The target is subunit IIA of a Clostridium PTS lactose/cellobiose transporter. The site is almost entirely helical, with many charged side chains beside a small hydrophobic patch.

Target sequence: MNEELIVMDIIVSAGEAKGYLYEALSKAKEGKFEEVDALFEKAEEALGRAHDIQTSLITREANGEKLNVSILFVHSQDHLMTCMSEKNLIREIIEMRRERQA

Starting antibody Fv: VH: EVQLVESGGGLVQPGGSLRLSCATSGFTFSDYAMSWVRQPPGKALEWLGFIWDKTLGETTEYSASVKGRFSISRDNSQSILYLQMNTLRAEDSATYYCAREKRSVSALAYWGQGTSVTVSS VL: DIVMTQSPSSLAVSAGEKVTMSCKSSQSVLDEFWGENFLAWYQQKPGQSPKLLIYWASNRLSGVPDRFTGSGSGTDFTLTINGVQAEDLAVYYCKQNFIPWTFGGGTKLELK

Here is the predicted structure of the unmutated complex.
Amino acid sequence: MNEELIVMDIIVSAGEAKGYLYEALSKAKEGKFEEVDALFEKAEEALGRAHDIQTSLITREANGEKLNVSILFVHSQDHLMTCMSEKNLIREIIEMRRERQA
Amino acid sequence: EVQLVESGGGLVQPGGSLRLSCATSGFTFSDYAMSWVRQPPGKALEWLGFIWDKTLGETTEYSASVKGRFSISRDNSQSILYLQMNTLRAEDSATYYCAREKRSVSALAYWGQGTSVTVSS
Amino acid sequence: DIVMTQSPSSLAVSAGEKVTMSCKSSQSVLDEFWGENFLAWYQQKPGQSPKLLIYWASNRLSGVPDRFTGSGSGTDFTLTINGVQAEDLAVYYCKQNFIPWTFGGGTKLELK
């Protein structure tokens, strides 16, 4: 397992997903809600690498492997967590806009 | 276009061995975890195990039903997934599928057509 | 291992009817890190490979008709087909996504 690649993969994955999420919010502001679902799907696809990494690490730890946790790895988790938080909030904001347009 | 094609199935006696192959194309094989799933005739699907991608060390996970008897491996240069089946039993008779996840969601979105294995004396 | 129990084992319905089928897990499949239920639904038509319909309990895969609705949380999940069509005749499987992954026993949908 290459720790430097894992850290970069998490950061890139979260960054790409965040880009799609804010684009979805922008489209919702323009009333283009049909484009929102596709952008969320792209965001979920972009998060796929981070999901695989998290699953692999959790499984290895559950199997008794001792994992080293660097400061840089902790930093990558900050990127992932802020992306997940923003995803949830953007989803709610878009739903509020859908309801107003209804 | 993602394609998965299983091969290597056939008739085998109890206690025998068989190696299945899954030829893949349309994606960067070494970047993806891959699964094997089987289905006995007229019965439910059963996940057998998977192998992690190259960056995650290509480690394997198995269901309890096949652990110790089956092993999953991959050839990233040829984009081929393998299932080595040893000590075969009648209950191993099934259609065997290889599958790739839709990343992000750990759901198996891409499936091969399957290859049939019959264990009979 | 998480045991997935599906009910009923088979259903016979008329075209246009609403169909509901159940999937129960032996323990919660809600992942606290991702905030999602690790539960997927698959459709397998006779003689075909399975197809993914729904991931994370309620998210339809692109191209899946909106008559298919997944719901539920934790241990209790439902797949609903609102207005069954002839092409929906299949066996439906749920699968949980905690390693080791496990499928339910399936619900066979038949047309009267």

All structures here are generated by a model, and the effects on binding are computed from them, not measured. Antibody residues are marked heavy or light and numbered sequentially along each chain; unmarked residues belong to the target. Each mutant is compared with the template, the best design so far.

## Mutant 1

Heavy Gly57 in CDR-H2 has no stable contact, while heavy Ser104 in CDR-H3 hydrogen-bonds to the Glu44 backbone. What does heavy G57D/S104G do?

Prediction: Computed binding goes up, and this becomes the template. The aspartate forms a salt bridge with Arg60 and a hydrogen bond to the Met1 backbone, while the glycine backbone bonds to His51 and Asp52. Either mutation could supply the gain.

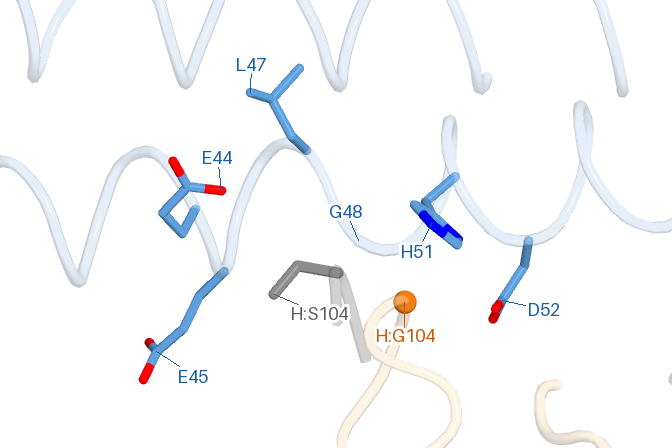
Heavy S104G near Glu44, His51 and Asp52, with the old side chain gray, the new residue orange and the target blue. The close-ups each come from a single predicted structure, whose polar contacts are dashed; the description keeps to bonds found in a majority of the models.

## Mutant 2

Heavy Ala33 in CDR-H1 lacks a lasting partner, and heavy Gly104 bonds to His51 and Asp52. How does heavy A33K/G104S fare?

Prediction: It underperforms in silico. The lysine pairs with Asp52 and the serine bonds to Glu41, but the antibody shifts and the glycine's bonds disappear, which may outweigh the new contacts.

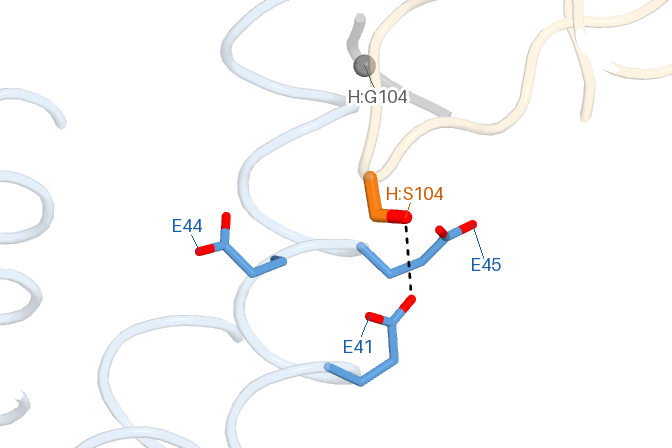
Heavy G104S beside Glu41, Glu44 and Glu45, with the old binder overlaid on the new pose.

## Mutant 3

In CDR-H2, heavy Asp53 pairs with Arg49, and heavy Leu56 rests against Ile6, Ile53 and Ser56. What follows from heavy D53P/L56I?

Prediction: Predicted binding is reduced. Isoleucine keeps much of the packing, but proline cannot form the Arg49 salt bridge, and heavy Asp57 loses Arg60. These missing charge pairs are a likely cause.

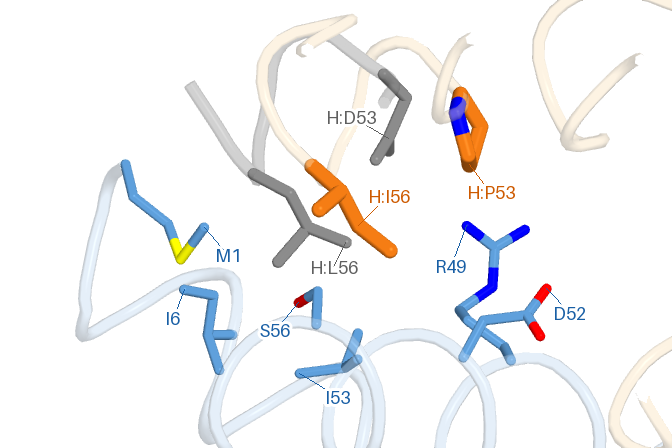
Heavy D53P/L56I with Arg49, Ile53 and Ser56.

## Mutant 4

Heavy Arg103 lies against Gly48 and Arg49, and light Phe33 in CDR-L1 covers Leu80 and Met81. What happens with heavy R103N/light F33G?

Prediction: The predicted effect is negative. Asparagine meets Glu45, while glycine only grazes Met84. Stripping an aromatic ring from the hydrophobic patch plausibly costs more than is gained by easing repulsion from Arg49.

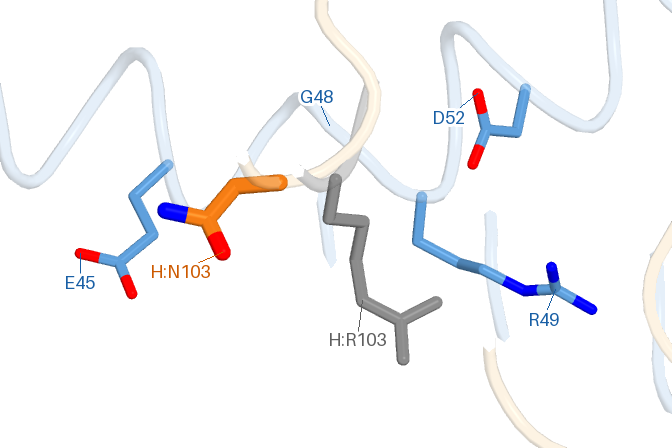
Heavy R103N among Glu45, Gly48, Arg49 and Asp52.

## Mutant 5

Heavy Trp52 spans Asp52, Thr55 and Ser56, and heavy Asp57 engages Met1 and Arg60. How does heavy W52R/D57Y compare?

Prediction: Computed binding goes down sharply. Arginine merely brushes Ser56 and Thr59, and tyrosine keeps only the packing against Met1. Losing a broad aromatic surface and a salt bridge together probably explains the drop.

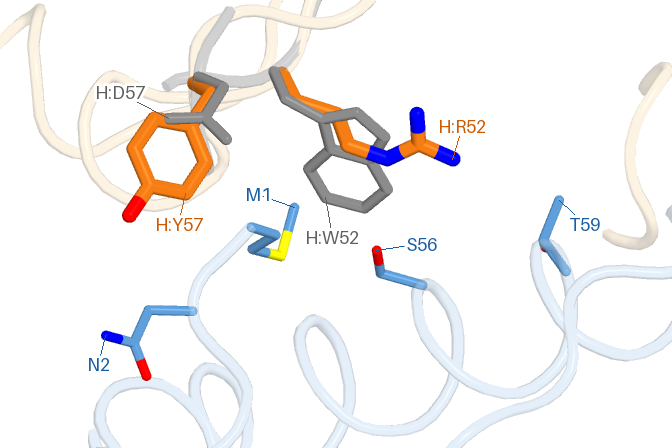
Heavy W52R/D57Y near Met1, Ser56 and Thr59, with the binders superimposed.

## Mutant 6

Heavy Glu101 sits near the like-charged Asp52, and heavy Gly104 bonds to His51 and Asp52. What is the effect of heavy E101N/G104N?

Prediction: The pair is predicted to diminish binding. Heavy Asn101 has no stable contact, and heavy Asn104 touches Gly48 without the glycine's backbone bonds. Removing the repulsion apparently does not compensate.

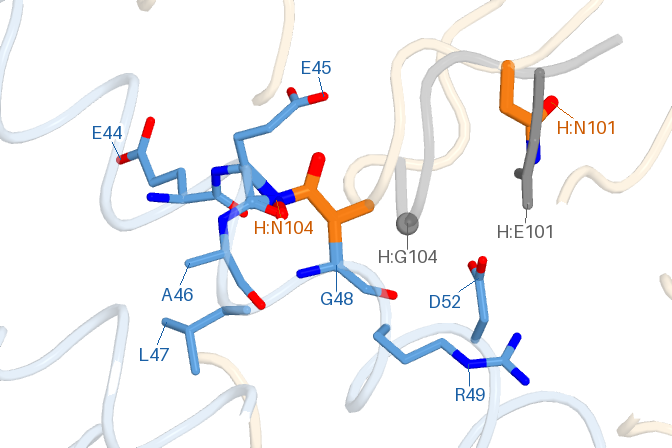
Heavy E101N/G104N alongside Glu44, Gly48 and Asp52.

## Mutant 7

Heavy Thr55 skims Leu5, Asp9, Arg49 and nearby residues, while heavy Gly104 bonds to His51 and Asp52. Where does heavy T55R/G104S lead?

Prediction: This mutant underperforms in silico. Arginine gains a salt bridge to Asp9 but approaches the positive Arg49, and serine trades the backbone bonds for packing against Glu44. Either could contribute.

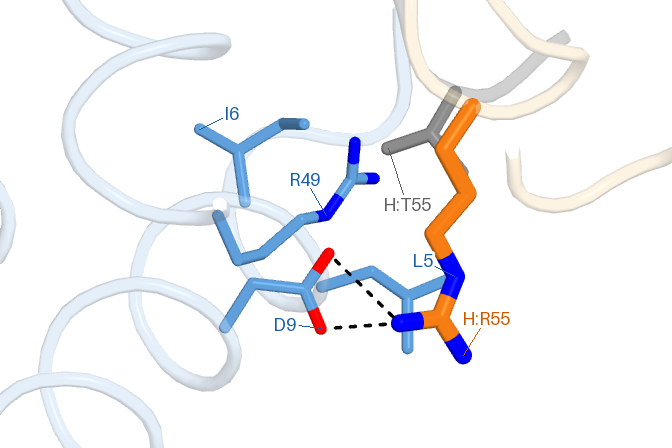
Heavy T55R with Leu5, Ile6, Asp9 and Arg49.

## Mutant 8

In CDR-H3, heavy Gly104 bonds to His51 and Asp52, and heavy Ser106 just reaches His51. What does heavy G104S/S106K do?

Prediction: Predicted binding is improved, and both mutations enter the template. Serine lies against Glu44 and Glu45. Lysine packs against and hydrogen-bonds to His51 and forms a salt bridge with Asp52. Its reach and charge are the likelier source of the gain, since the same serine appears in two earlier underperformers.

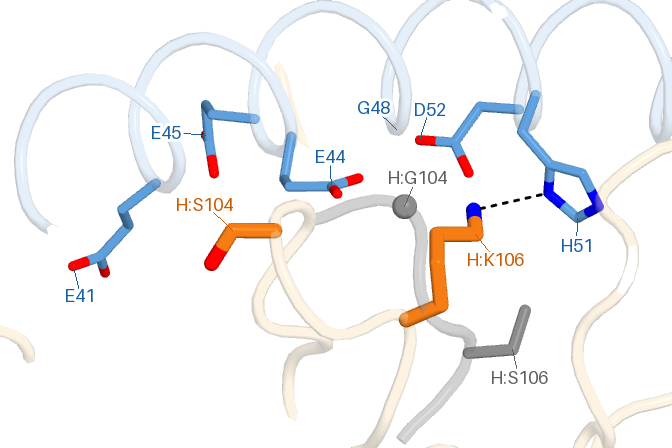
Heavy G104S/S106K near Glu44, Glu45, His51 and Asp52, with the binders superimposed.

## Mutant 9

Heavy Thr55 grazes Ile6, Asp9 and Arg49. Heavy Arg103 lies along Glu45, Gly48 and Arg49 and pairs with Asp52. How does heavy T55L/R103H fare?

Prediction: Predicted binding is essentially unchanged, so the template stays. Leucine adds hydrophobic contact with Leu5, Ile6 and Ile53, and histidine keeps the arginine's packing while bonding to Glu45 and Asp52. Lost salt bridges, including that of heavy Asp53, may offset these gains.

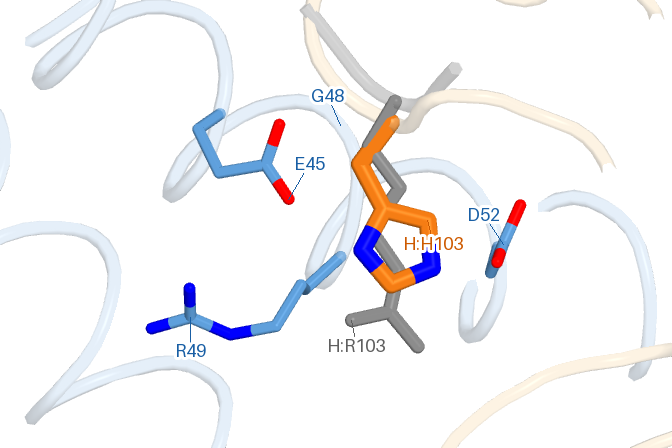
Heavy R103H beside Glu45, Gly48, Arg49 and Asp52.

## Mutant 10

Heavy Leu56 contacts Ile53 and Ser56, and heavy Asp57 holds Arg60 and the Met1 backbone. What follows from heavy L56P/D57S?

Prediction: The predicted effect is strongly negative. Proline touches Ile6 instead, and serine rests on Met1 with neither of the aspartate's polar links. The lost Arg60 bridge probably matters, and proline may also strain the loop.

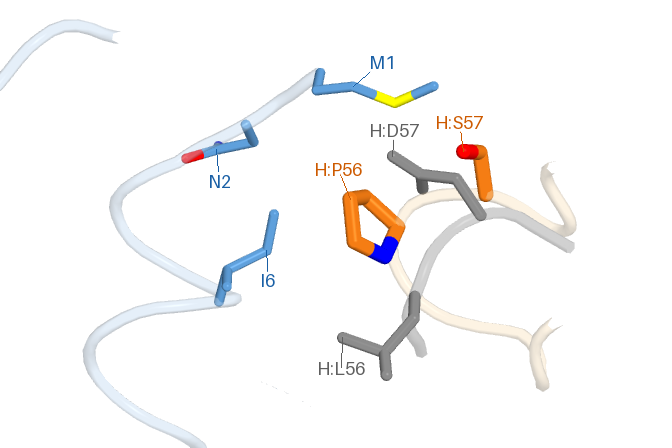
Heavy L56P/D57S near Met1, Asn2 and Ile6, with the binders superimposed.

## Mutant 11

Heavy Arg103 contacts Glu45, Gly48, Arg49 and Asp52, whereas light Phe98 in CDR-L3 has no regular partner. What happens with heavy R103H/light F98L?

Prediction: Computed binding holds about level, and neither mutation is kept. Leucine also lacks a target partner. Histidine preserves the packing and hydrogen-bonds to Asp52, suggesting that a salt bridge is dispensable here.

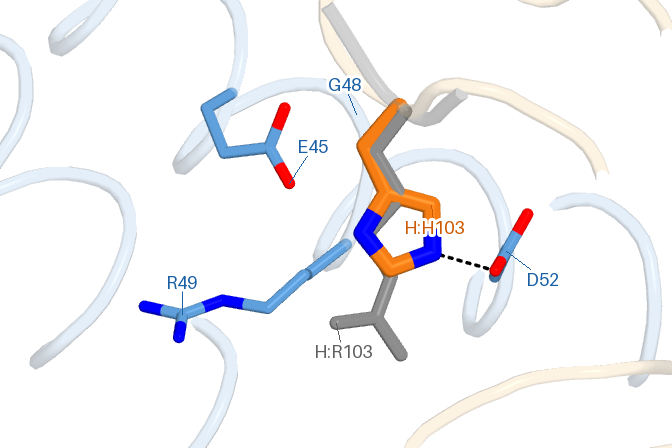
Heavy R103H with Glu45, Gly48, Arg49 and Asp52.

## Mutant 12

Neither heavy Ala33 nor heavy Met34 in CDR-H1 consistently touches the target. How does heavy A33K/M34I compare?

Prediction: The predicted effect is roughly neutral, leaving the template in place. Isoleucine makes no stable contact, and lysine pairs with Asp52. That carboxylate already has two positive partners, so a third may add little.

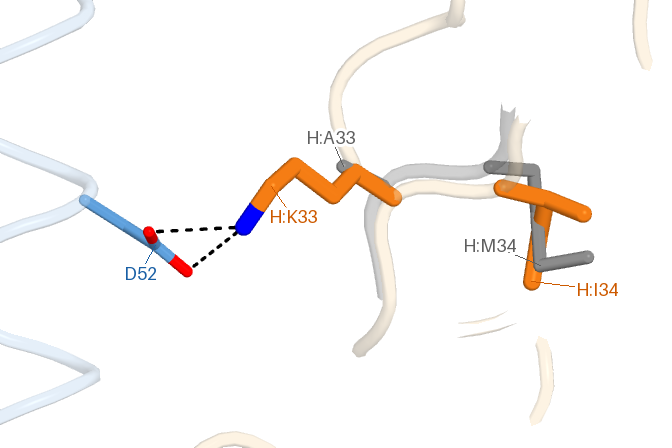
Heavy A33K/M34I and the target's Asp52.

## Mutant 13

Heavy Asp53 forms a salt bridge with Arg49, as heavy Arg103 does with Asp52. What is the effect of heavy D53S/R103H?

Prediction: Predicted binding is about the same, and the template stands. Serine gives up Arg49, while histidine again keeps the packing and bonds to Asp52. The Arg49 bridge thus seems optional in this template.

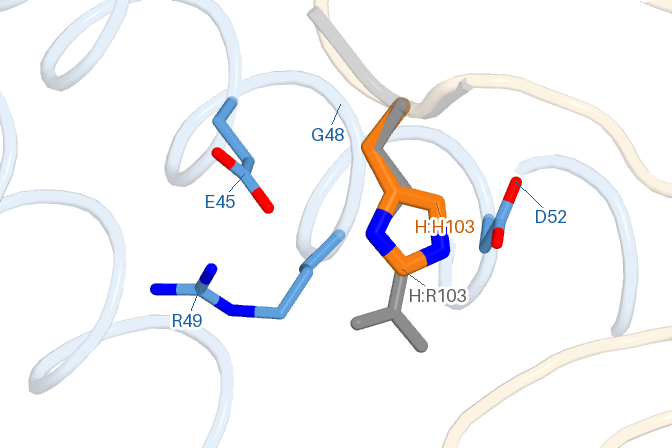
Heavy R103H among Glu45, Gly48, Arg49 and Asp52.

## Mutant 14

Heavy Trp52 covers Asp52, Thr55 and Ser56, and heavy Asp53 pairs with Arg49. Where does heavy W52Y/D53E lead?

Prediction: Computed binding goes down. Tyrosine retains only Ser56, and glutamate leaves Arg49 to sit near the negative Asp52. Both swaps are conservative, yet the smaller ring and misplaced charge may each fit less well.

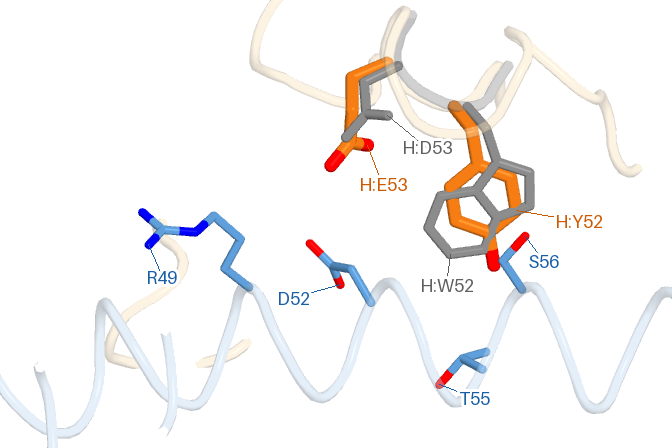
Heavy W52Y/D53E with Arg49, Asp52, Thr55 and Ser56.

## Mutant 15

Heavy Leu56 meets Ile53 and Ser56, and heavy Arg103 runs along the helix from Glu45 to Asp52. What does heavy L56N/R103K do?

Prediction: Computed binding barely moves, so the template is retained. Lysine reproduces the arginine's packing and salt bridge. Asparagine keeps only Ser56, suggesting that the Ile53 contact can be spared.

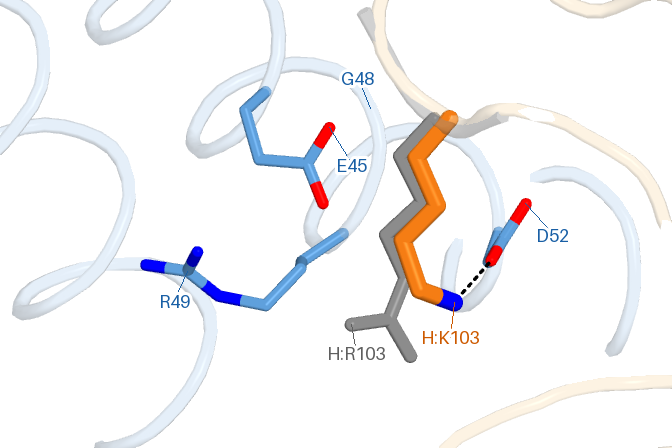
Heavy R103K beside Glu45, Gly48, Arg49 and Asp52.

## Mutant 16

Heavy Met34 and light Phe98 both lack lasting target contacts. How does heavy M34I/light F98L fare?

Prediction: It outperforms in silico and becomes the template. Neither new side chain engages the target, though light Asp31 now meets His51 and light Trp34 loses Met84. The contacts do not explain the gain; an indirect effect on loop shape is possible.

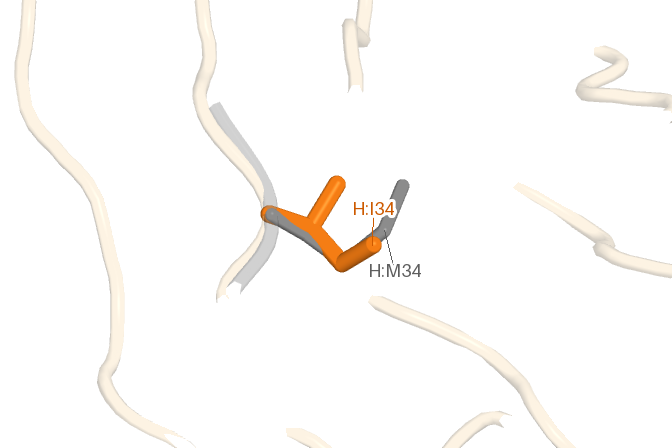
Heavy M34I, with no target residue close enough to draw.

## Mutant 17

Heavy Lys102 pairs with Glu41, and heavy Lys106 engages His51, Asp52 and the Gly48 backbone. What follows from heavy K102R/K106S?

Prediction: Predicted binding is greatly reduced. Arginine hardly reaches Glu41 and serine only brushes His51, so both salt bridges vanish. Together with mutant 8, this points to heavy Lys106 as an anchor, although it is never changed alone.

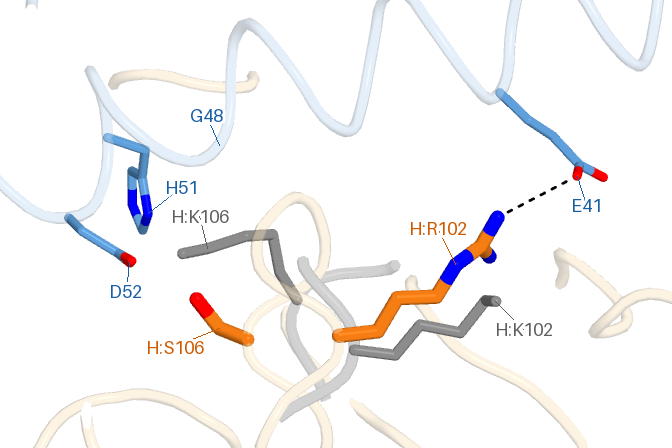
Heavy K102R/K106S with Glu41, Gly48, His51 and Asp52.

## What the predictions favor

The best design is mutant 16, which far outperforms the starting antibody in silico. It carries heavy M34I/G57D/S106K and light F98L, with heavy position 104 back at its original serine.

Final sequence: VH: EVQLVESGGGLVQPGGSLRLSCATSGFTFSDYAISWVRQPPGKALEWLGFIWDKTLDETTEYSASVKGRFSISRDNSQSILYLQMNTLRAEDSATYYCAREKRSVKALAYWGQGTSVTVSS VL: DIVMTQSPSSLAVSAGEKVTMSCKSSQSVLDEFWGENFLAWYQQKPGQSPKLLIYWASNRLSGVPDRFTGSGSGTDFTLTINGVQAEDLAVYYCKQNLIPWTFGGGTKLELK

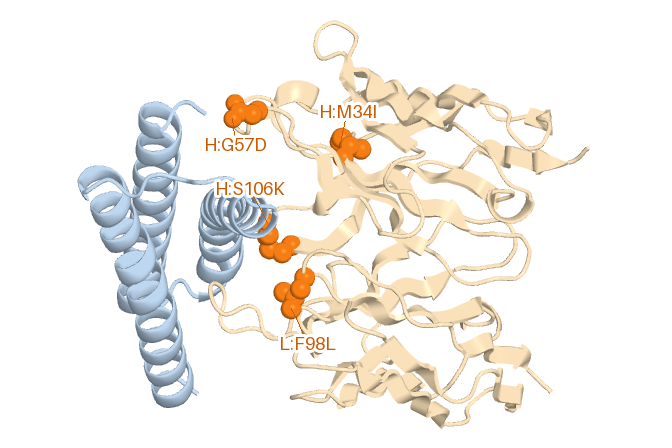
The final complex, with the target pale blue, the binder pale orange and side chains that differ from the start as orange spheres.

Because mutations come in pairs, individual roles remain inferences. The predictions favor charges matched to the target's: a long, positive lysine at heavy 106 for His51 and Asp52, aspartate at heavy 57 for Arg60, and probably lysine at heavy 102 for Glu41. They also favor large aromatic surfaces, with heavy Trp52 across Asp52, Thr55 and Ser56, and light Phe33 on Leu80, Met81 and Met84. Heavy Ile34 and light Leu98 are favored together, without direct contact.

Heavy 103 accepts arginine, lysine or histidine, each packing along the helix and reaching Asp52. The predictions argue against shrinking the two aromatics, placing proline at heavy 53 or 56, or removing the charges at heavy 57 and 106. Extra salt bridges from heavy 33 or 55 bring no predicted gain in the combinations tried.